A surface that mixes hydrophobic side chains with polar and charged ones sets a binder two tasks: to cover the former, and to compensate the latter for any water it displaces. The largely helical site on this target, a gene transfer agent family protein from Alphaproteobacteria, posed that problem to an antibody Fv. All structures and binding effects described here were computed, not measured.

Target sequence: MTISTMQFFGDAERAFALPMQQLVELERKLGCGAGAILNRLVAHQYAIADLVETIRLGLIGGGTSPFEAEALVVAYAHDRPLAEILPVALAVLEARFFGTAAAQETPSDE

Starting Fv: VH: QVQLVQSGAEVKKPGASVKVSCKAFGYIFISSLIHWVRQAPGQGLEWVGWIFTYAGITNYAQKFQGRVTMTRDTSISTAYMELSRLRSDDTAVYYCARRARGEFYLRIWGQGTMVTVSS VL: DIQMTQSPSSVSASVGDRVTIACRASESVLSYLNWYQQRPGKAPQLLIYAASKLASGVPSRFSGSGSGTDFTLTINSLQPEDFATYYCQQGFIPPYTFGGGTKLEIK

The predicted pose of the binder on its target:
């Protein structure tokens, strides 16, 4: 899947993706467009919900049940330093916006 | 190969403006966060700001607010930094550098552009 | 802004020596601390990211340690090509400030 990414979150590598359904729900929940959310994460001007909801909906879009996704963000995001979860949220959004690198290209961006 | 190639050296008078270009090769430009860093002769590195090439949003160090403008042209994979109202203490080598996706470090650097401001 | 202080500002050492360079942040940057090497007349090159992770192609004689506010770059067996200036940089929050640099001179 060109929008799916594996990220270490909490205690394990987990699949994340924001297919259309989850992306629309993210926009609805945060009250703004996905582009604005991405820009706030890049600029370090995010709200807490920008990080937590991106991760939660990313888990759901990646195949985690809604109940499990909520439990995971409670366990590993709600009371954690925000700087720990920002890279995960950013990677999930970047995968939706730009896709993932092909196997024969340089890793990530080098 | 991945590289950033900058425009050539500039000599300017105080009060003028300079625009340095930074052209990207060998990677996807639109997903880049391009930083600008300068170094006065014999001095250390100073962060000027960054531009997110997808959205064109910017973040500038407070010292440069009101004098620096960073832009990009995605059709030619090029980022620009313009510095206005130049003064002699703006004499420096100006580097562009690309932040690695998902990380907070500068992996790919341009060769630098010397800007000399002489009265 | 987070202030980054490097020490020493310069050091002279011989080939084969162990050299240690310190970097201190004015407030916690967690592990978002990078080290760059700059040879005379060249652009900086990444050595270490995330406090302790070696960039691709960097020799294993380089190592980084620390977290929070106090960080160290170590070169375990100094080589002639290590003559350069070294900079730390915090990557935690903008502005992404650099340390003042440490010039390593080889005797």

Numbering is sequential along each chain, and residues without a heavy-chain or light-chain label belong to the target. Each trial modified the reference, the best design up to that point.

## Trial 1

Heavy-chain F52->L and Y54->V replaced rings lying against L38 and F98, while heavy-chain R101->H replaced a hydrogen-bond donor to the G99 backbone. Predicted affinity came out far behind that of the starting Fv. No reliable binding geometry emerged, leaving the cause unresolved.

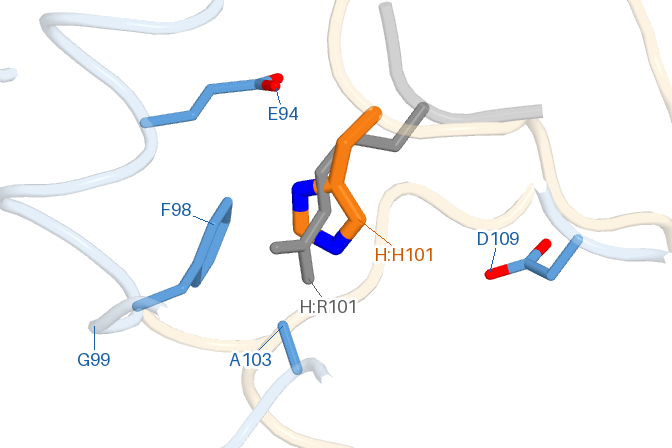
Heavy-chain R101->H near E94, F98 and G99, with the old side chain gray, the new one orange and target residues blue. Throughout, dashed lines are the polar contacts of just the one model drawn; only those that persist from model to model count as bonds in the text.

## Trial 2

Light-chain F92->L and Y96->D altered two residues hydrogen-bonded to H44, the first also touching A83. Following these substitutions, the target was predicted to be bound better, and the variant became the reference. The leucine still touched A83, but both hydrogen bonds disappeared. The Fv shifted and heavy-chain R98 gained a salt bridge with E105, so the benefit may have been indirect.

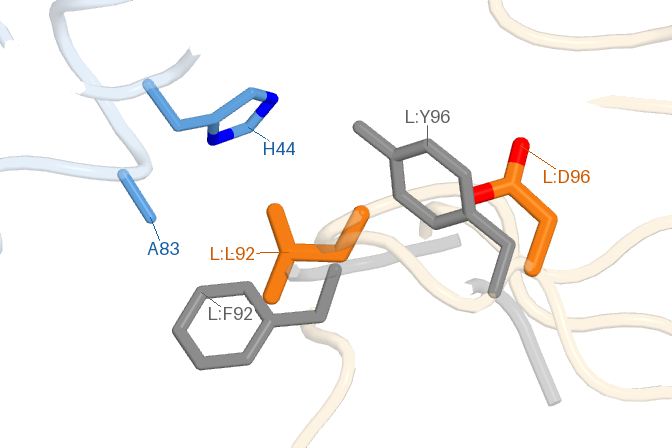
Light-chain F92->L and Y96->D beside H44 and A83.

## Trial 3

Heavy-chain I57->W enlarged a residue resting on N39 and V42, and heavy-chain R98->Y removed the charge paired with E105. Carrying both, the Fv was expected to attach far less firmly. It could not be placed with confidence; crowding and the lost charge were both possible causes.

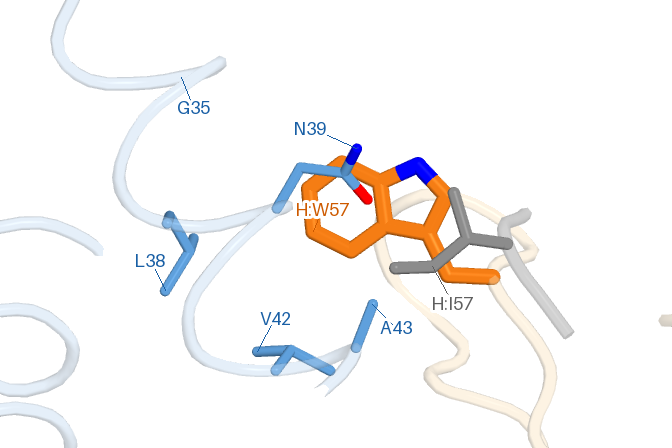
Heavy-chain I57->W near N39, V42 and A43.

## Trial 4

Heavy-chain S31->F, I57->T and E103->L changed residues that respectively met F98, lay against N39 and V42, and grazed T106. Computed affinity fell far short of the reference. Without a dependable model of the complex, no single substitution could be blamed.

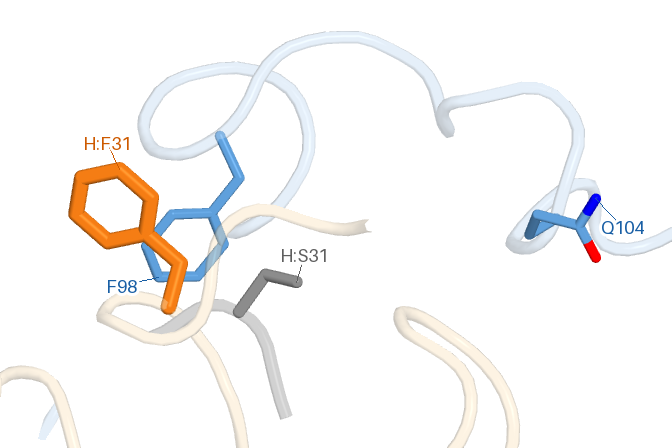
Heavy-chain S31->F beside F98 and Q104.

## Trial 5

Heavy-chain F52->N replaced the ring covering L38, V42 and F98, and light-chain Y32->H the ring against P87; heavy-chain I108->T changed a residue without lasting contact. The target was predicted to be bound far worse, and the orientation of the Fv became uncertain. A small polar amide was probably a poor match for three hydrophobic partners.

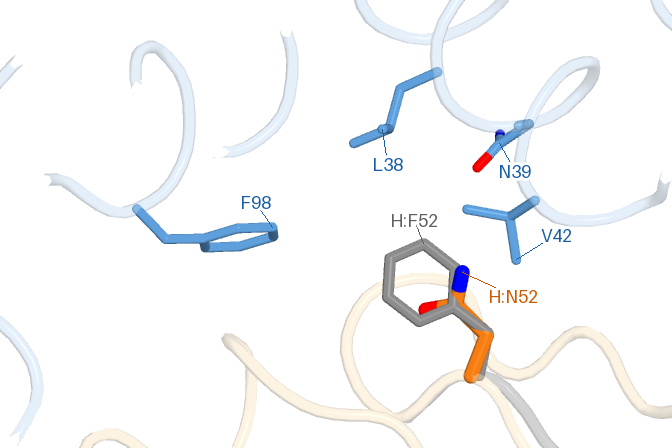
Heavy-chain F52->N among L38, V42 and F98.

## Trial 6

Heavy-chain S31->F, next to F98, was paired with heavy-chain R98->N, at the salt bridge to E105. The modelled Fv attached less firmly. The phenylalanine touched F98 and A103, whereas the asparagine found no steady partner, suggesting that the added nonpolar contact did not repay the lost ion pair.

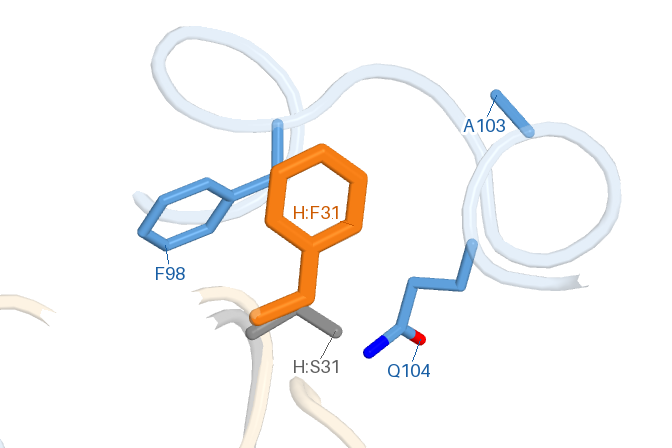
Heavy-chain S31->F with F98, A103 and Q104.

## Trial 7

Heavy-chain S31->F, again beside F98, accompanied heavy-chain R107->K, at a contact with P107. Predicted affinity trailed the reference. Both contacts survived and the lysine added a salt bridge with E110, so the contacts did not explain the loss. The phenylalanine, common to three weaker variants, was the likelier suspect.

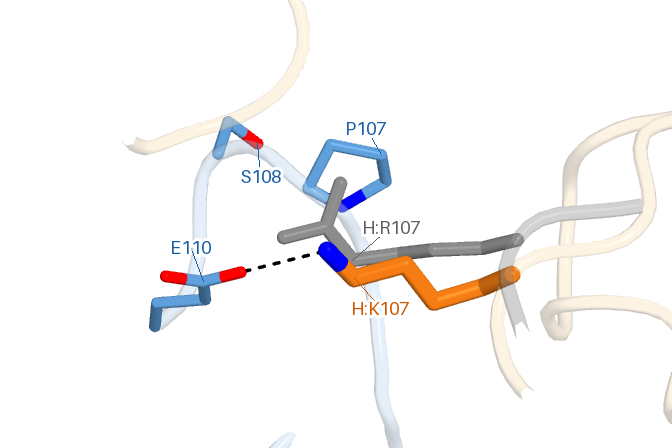
Heavy-chain R107->K near P107, S108 and E110.

## Trial 8

Heavy-chain G102->Y replaced a glycine whose backbone hydrogen-bonded to E94, and light-chain S31->R a serine without steady contact. The target was expected to be bound better, and both substitutions entered the reference.

The tyrosine hydrogen-bonded to Q7 and lay against P87 and A91, while heavy-chain F104 reached L90. The new arginine found no regular partner. Broader nonpolar coverage may have outweighed the loss of the salt bridge between heavy-chain R98 and E105.

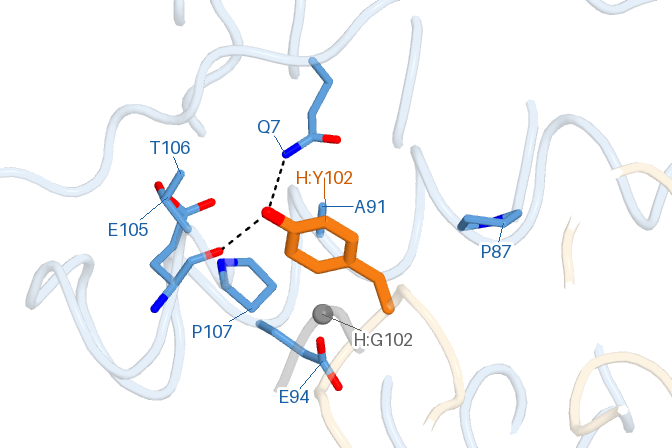
Heavy-chain G102->Y among Q7, P87, A91 and E94.

## Trial 9

Heavy-chain R101->H changed a residue contacting E94, F98, G99 and Q104, and heavy-chain Y102->R the ring on Q7, P87 and A91. Light-chain Y49->N altered a framework position without steady contact. With all three, the Fv was predicted to hold far less firmly. The histidine hydrogen-bonded to E94 and the arginine touched A91, but their other contacts vanished, which plausibly accounted for part of the decline.

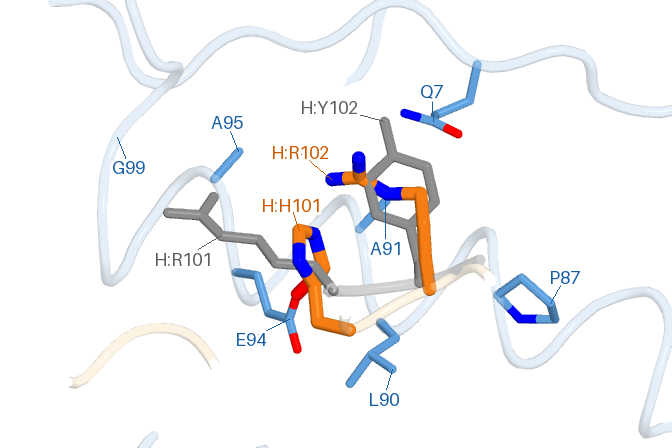
Heavy-chain R101->H and Y102->R near Q7, A91, E94 and G99.

## Trial 10

Heavy-chain Y105->W and light-chain Y32->R replaced tyrosines that brushed E110 and rested on P87, respectively. Computed affinity came out far below the reference. The tryptophan made no lasting contact, the arginine kept P87, and contacts were gained elsewhere, so the interface offered no clear explanation.

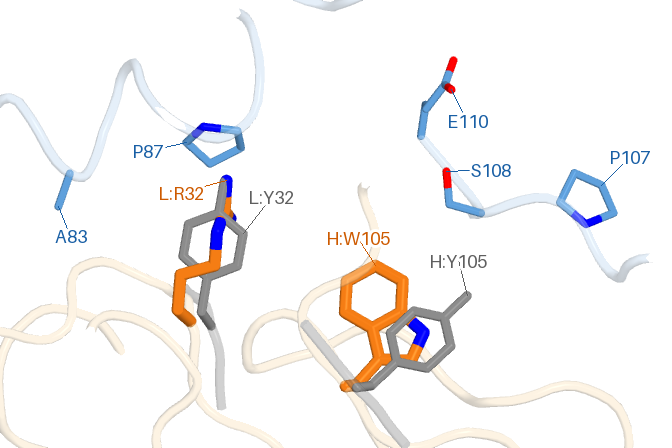
Light-chain Y32->R and heavy-chain Y105->W with A83, P87 and E110.

## Trial 11

Heavy-chain F104->K put a charge where a ring had covered P87 and L90, and heavy-chain R107->F removed one beside D109. Afterward, the target was predicted to be bound far worse. The lysine only grazed L90, the phenylalanine had no steady partner, and contacts with V42 and A43 were lost elsewhere. Lysine, being costly to strip of water, probably suited this nonpolar patch poorly.

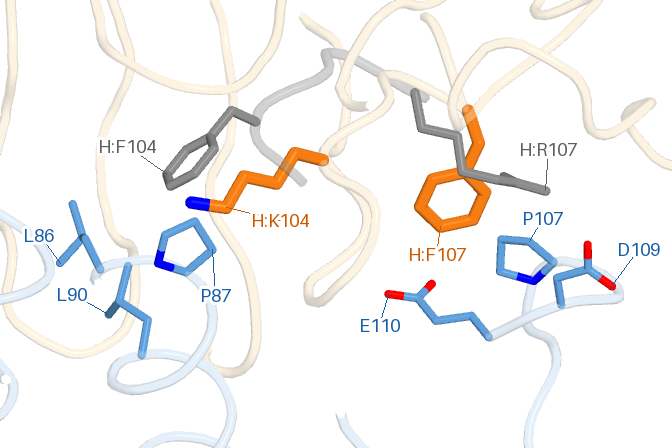
Heavy-chain F104->K and R107->F near P87, L90 and D109.

## Trial 12

Heavy-chain F52->I changed the ring on L38, V42 and F98, while heavy-chain Y27->R and Y105->E changed marginal contacts with Q104 and E110. So altered, the Fv was expected to attach far less firmly, and it had no convincing placement. Together with trials 1 and 5, this hinted that heavy-chain position 52 needed its ring, although it was never varied alone.

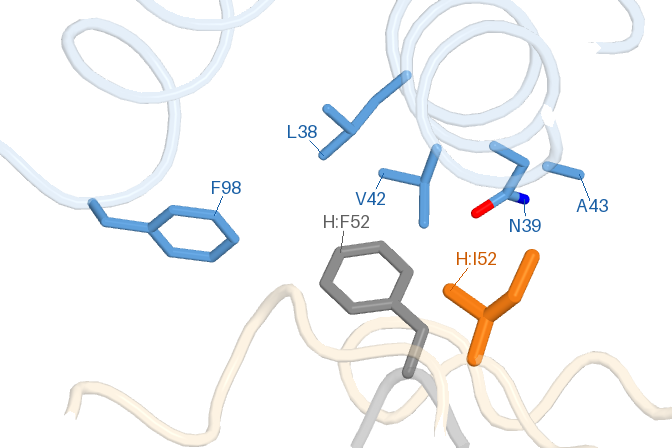
Heavy-chain F52->I beside L38, V42 and F98.

## Trial 13

Heavy-chain A55->L, light-chain S56->W and light-chain L92->Y enlarged residues that respectively skimmed N39, met D109 and rested on A83. Modelled affinity lagged far behind the reference. No trustworthy complex resulted, so steric crowding remained only a conjecture.

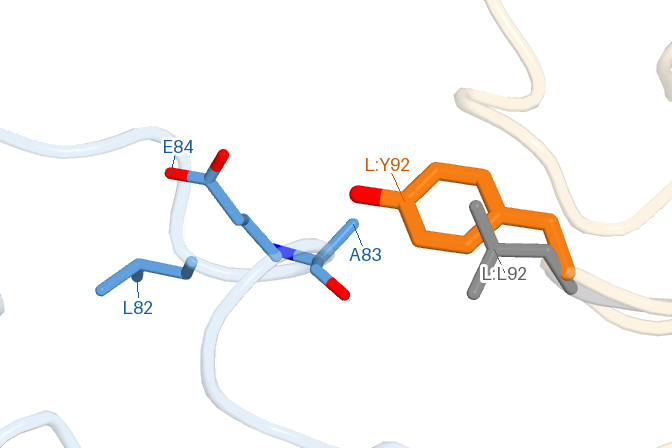
Light-chain L92->Y, laid onto the reference pose, near L82, A83 and E84.

## Trial 14

Heavy-chain Y105->F removed a hydroxyl from a residue scarcely reaching E110, and light-chain Y49->N replaced a framework ring with no stable target contact. The target was predicted to be bound far worse. Neither new residue engaged it, so contacts explained little; one or both tyrosines may have supported the binding loops from within the Fv.

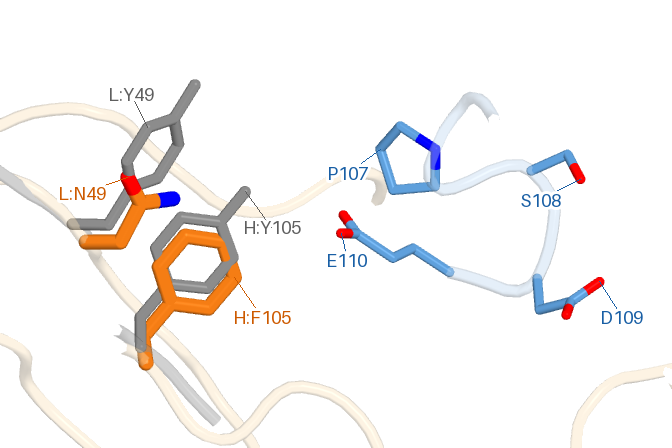
Heavy-chain Y105->F and light-chain Y49->N with P107, D109 and E110.

## Trial 15

Heavy-chain L33->W enlarged a residue on V42. Heavy-chain R101->P replaced the partner of E94, F98, G99 and Q104, and heavy-chain Y102->G removed the ring from Q7, P87 and A91. Carrying these, the Fv was predicted to attach far more firmly, and it became the reference.

In a shifted pose, the tryptophan spanned V42 and L90 and hydrogen-bonded to E94. The proline lay on F98, the glycine backbone bonded to Q7 and E94, and heavy-chain R99 formed a salt bridge with E94. Heavy-chain I57 gained V42 and A43, while heavy-chain W50 released A43 and heavy-chain F104 released L90. Giving the carboxylate three partners while covering its hydrophobic neighbors probably helped, and proline may have stiffened the loop, but the contributions could not be separated.

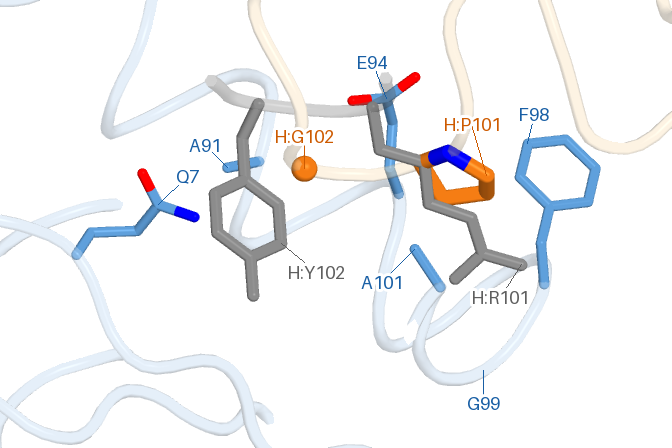
Heavy-chain R101->P and Y102->G near Q7, E94 and F98, with the old binder laid onto the new pose.

## Trial 16

Heavy-chain W33->T removed the indole from V42, L90 and E94. Heavy-chain A55->S changed a faint contact with N39, and light-chain D96->Y a residue without a steady partner. Predicted affinity ended far behind the reference.

The Fv shifted, and the serine and tyrosine hydrogen-bonded to N39 and H44, respectively. However, the threonine hardly reached V42, and heavy-chain I57 and P101 lost nonpolar contacts. The new bonds apparently could not replace the packing and hydrogen bond of the indole.

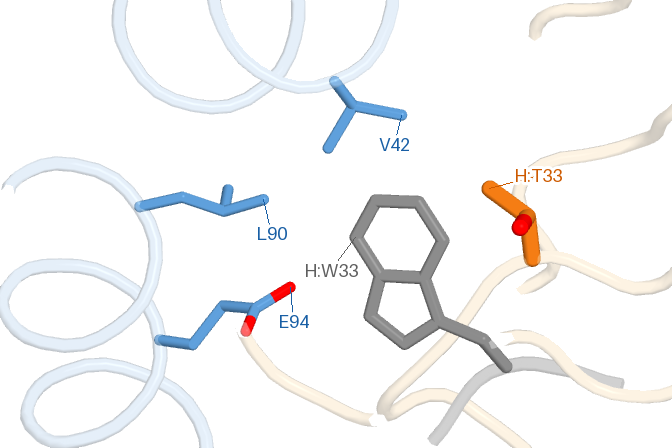
Heavy-chain W33->T beside V42, L90 and E94.

## What the predictions favored

The best design was that of trial 15, predicted to bind far better than the start. It carried heavy-chain L33->W and R101->P with light-chain S31->R, F92->L and Y96->D, and its interface was modelled with confidence.

Final Fv: VH: QVQLVQSGAEVKKPGASVKVSCKAFGYIFISSWIHWVRQAPGQGLEWVGWIFTYAGITNYAQKFQGRVTMTRDTSISTAYMELSRLRSDDTAVYYCARRAPGEFYLRIWGQGTMVTVSS VL: DIQMTQSPSSVSASVGDRVTIACRASESVLRYLNWYQQRPGKAPQLLIYAASKLASGVPSRFSGSGSGTDFTLTINSLQPEDFATYYCQQGLIPPDTFGGGTKLEIK

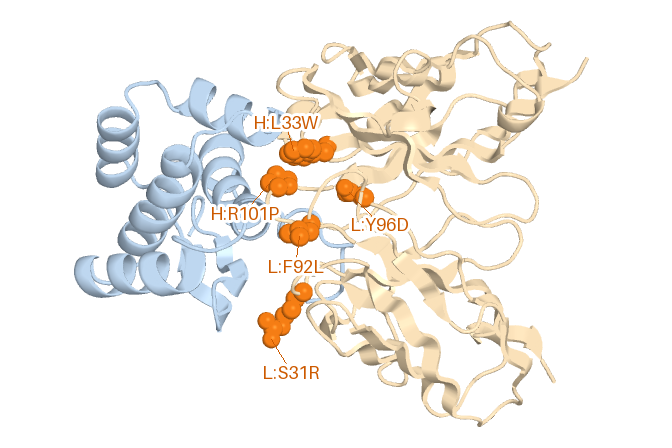
The whole final complex, with the target pale blue, the binder pale orange and side chains differing from the start as orange spheres.

Because substitutions always came in groups, preferences at single positions remained inferences. The predictions favored aromatic cover for the helices: heavy-chain W50, F52 and Y54 over the patch formed by L38, V42, F97 and F98, and heavy-chain F104 and light-chain Y32 against P87. They also favored polar partners for E94, supplied by an indole at heavy-chain 33, a positive charge at heavy-chain 99 and a glycine backbone at heavy-chain 102. Smaller nonpolar residues at heavy-chain 57 and 101 and light-chain 92 added to the packing.

They disfavored combinations that removed the rings at heavy-chain 33 or 52, put a charge at heavy-chain 104, placed phenylalanine at heavy-chain 31, or replaced heavy-chain Y105 or light-chain Y49, even though those tyrosines made little contact. An extra hydrogen bond or salt bridge did not by itself ensure higher predicted affinity; the best arrangement satisfied E94 while keeping the surrounding hydrophobic surface covered.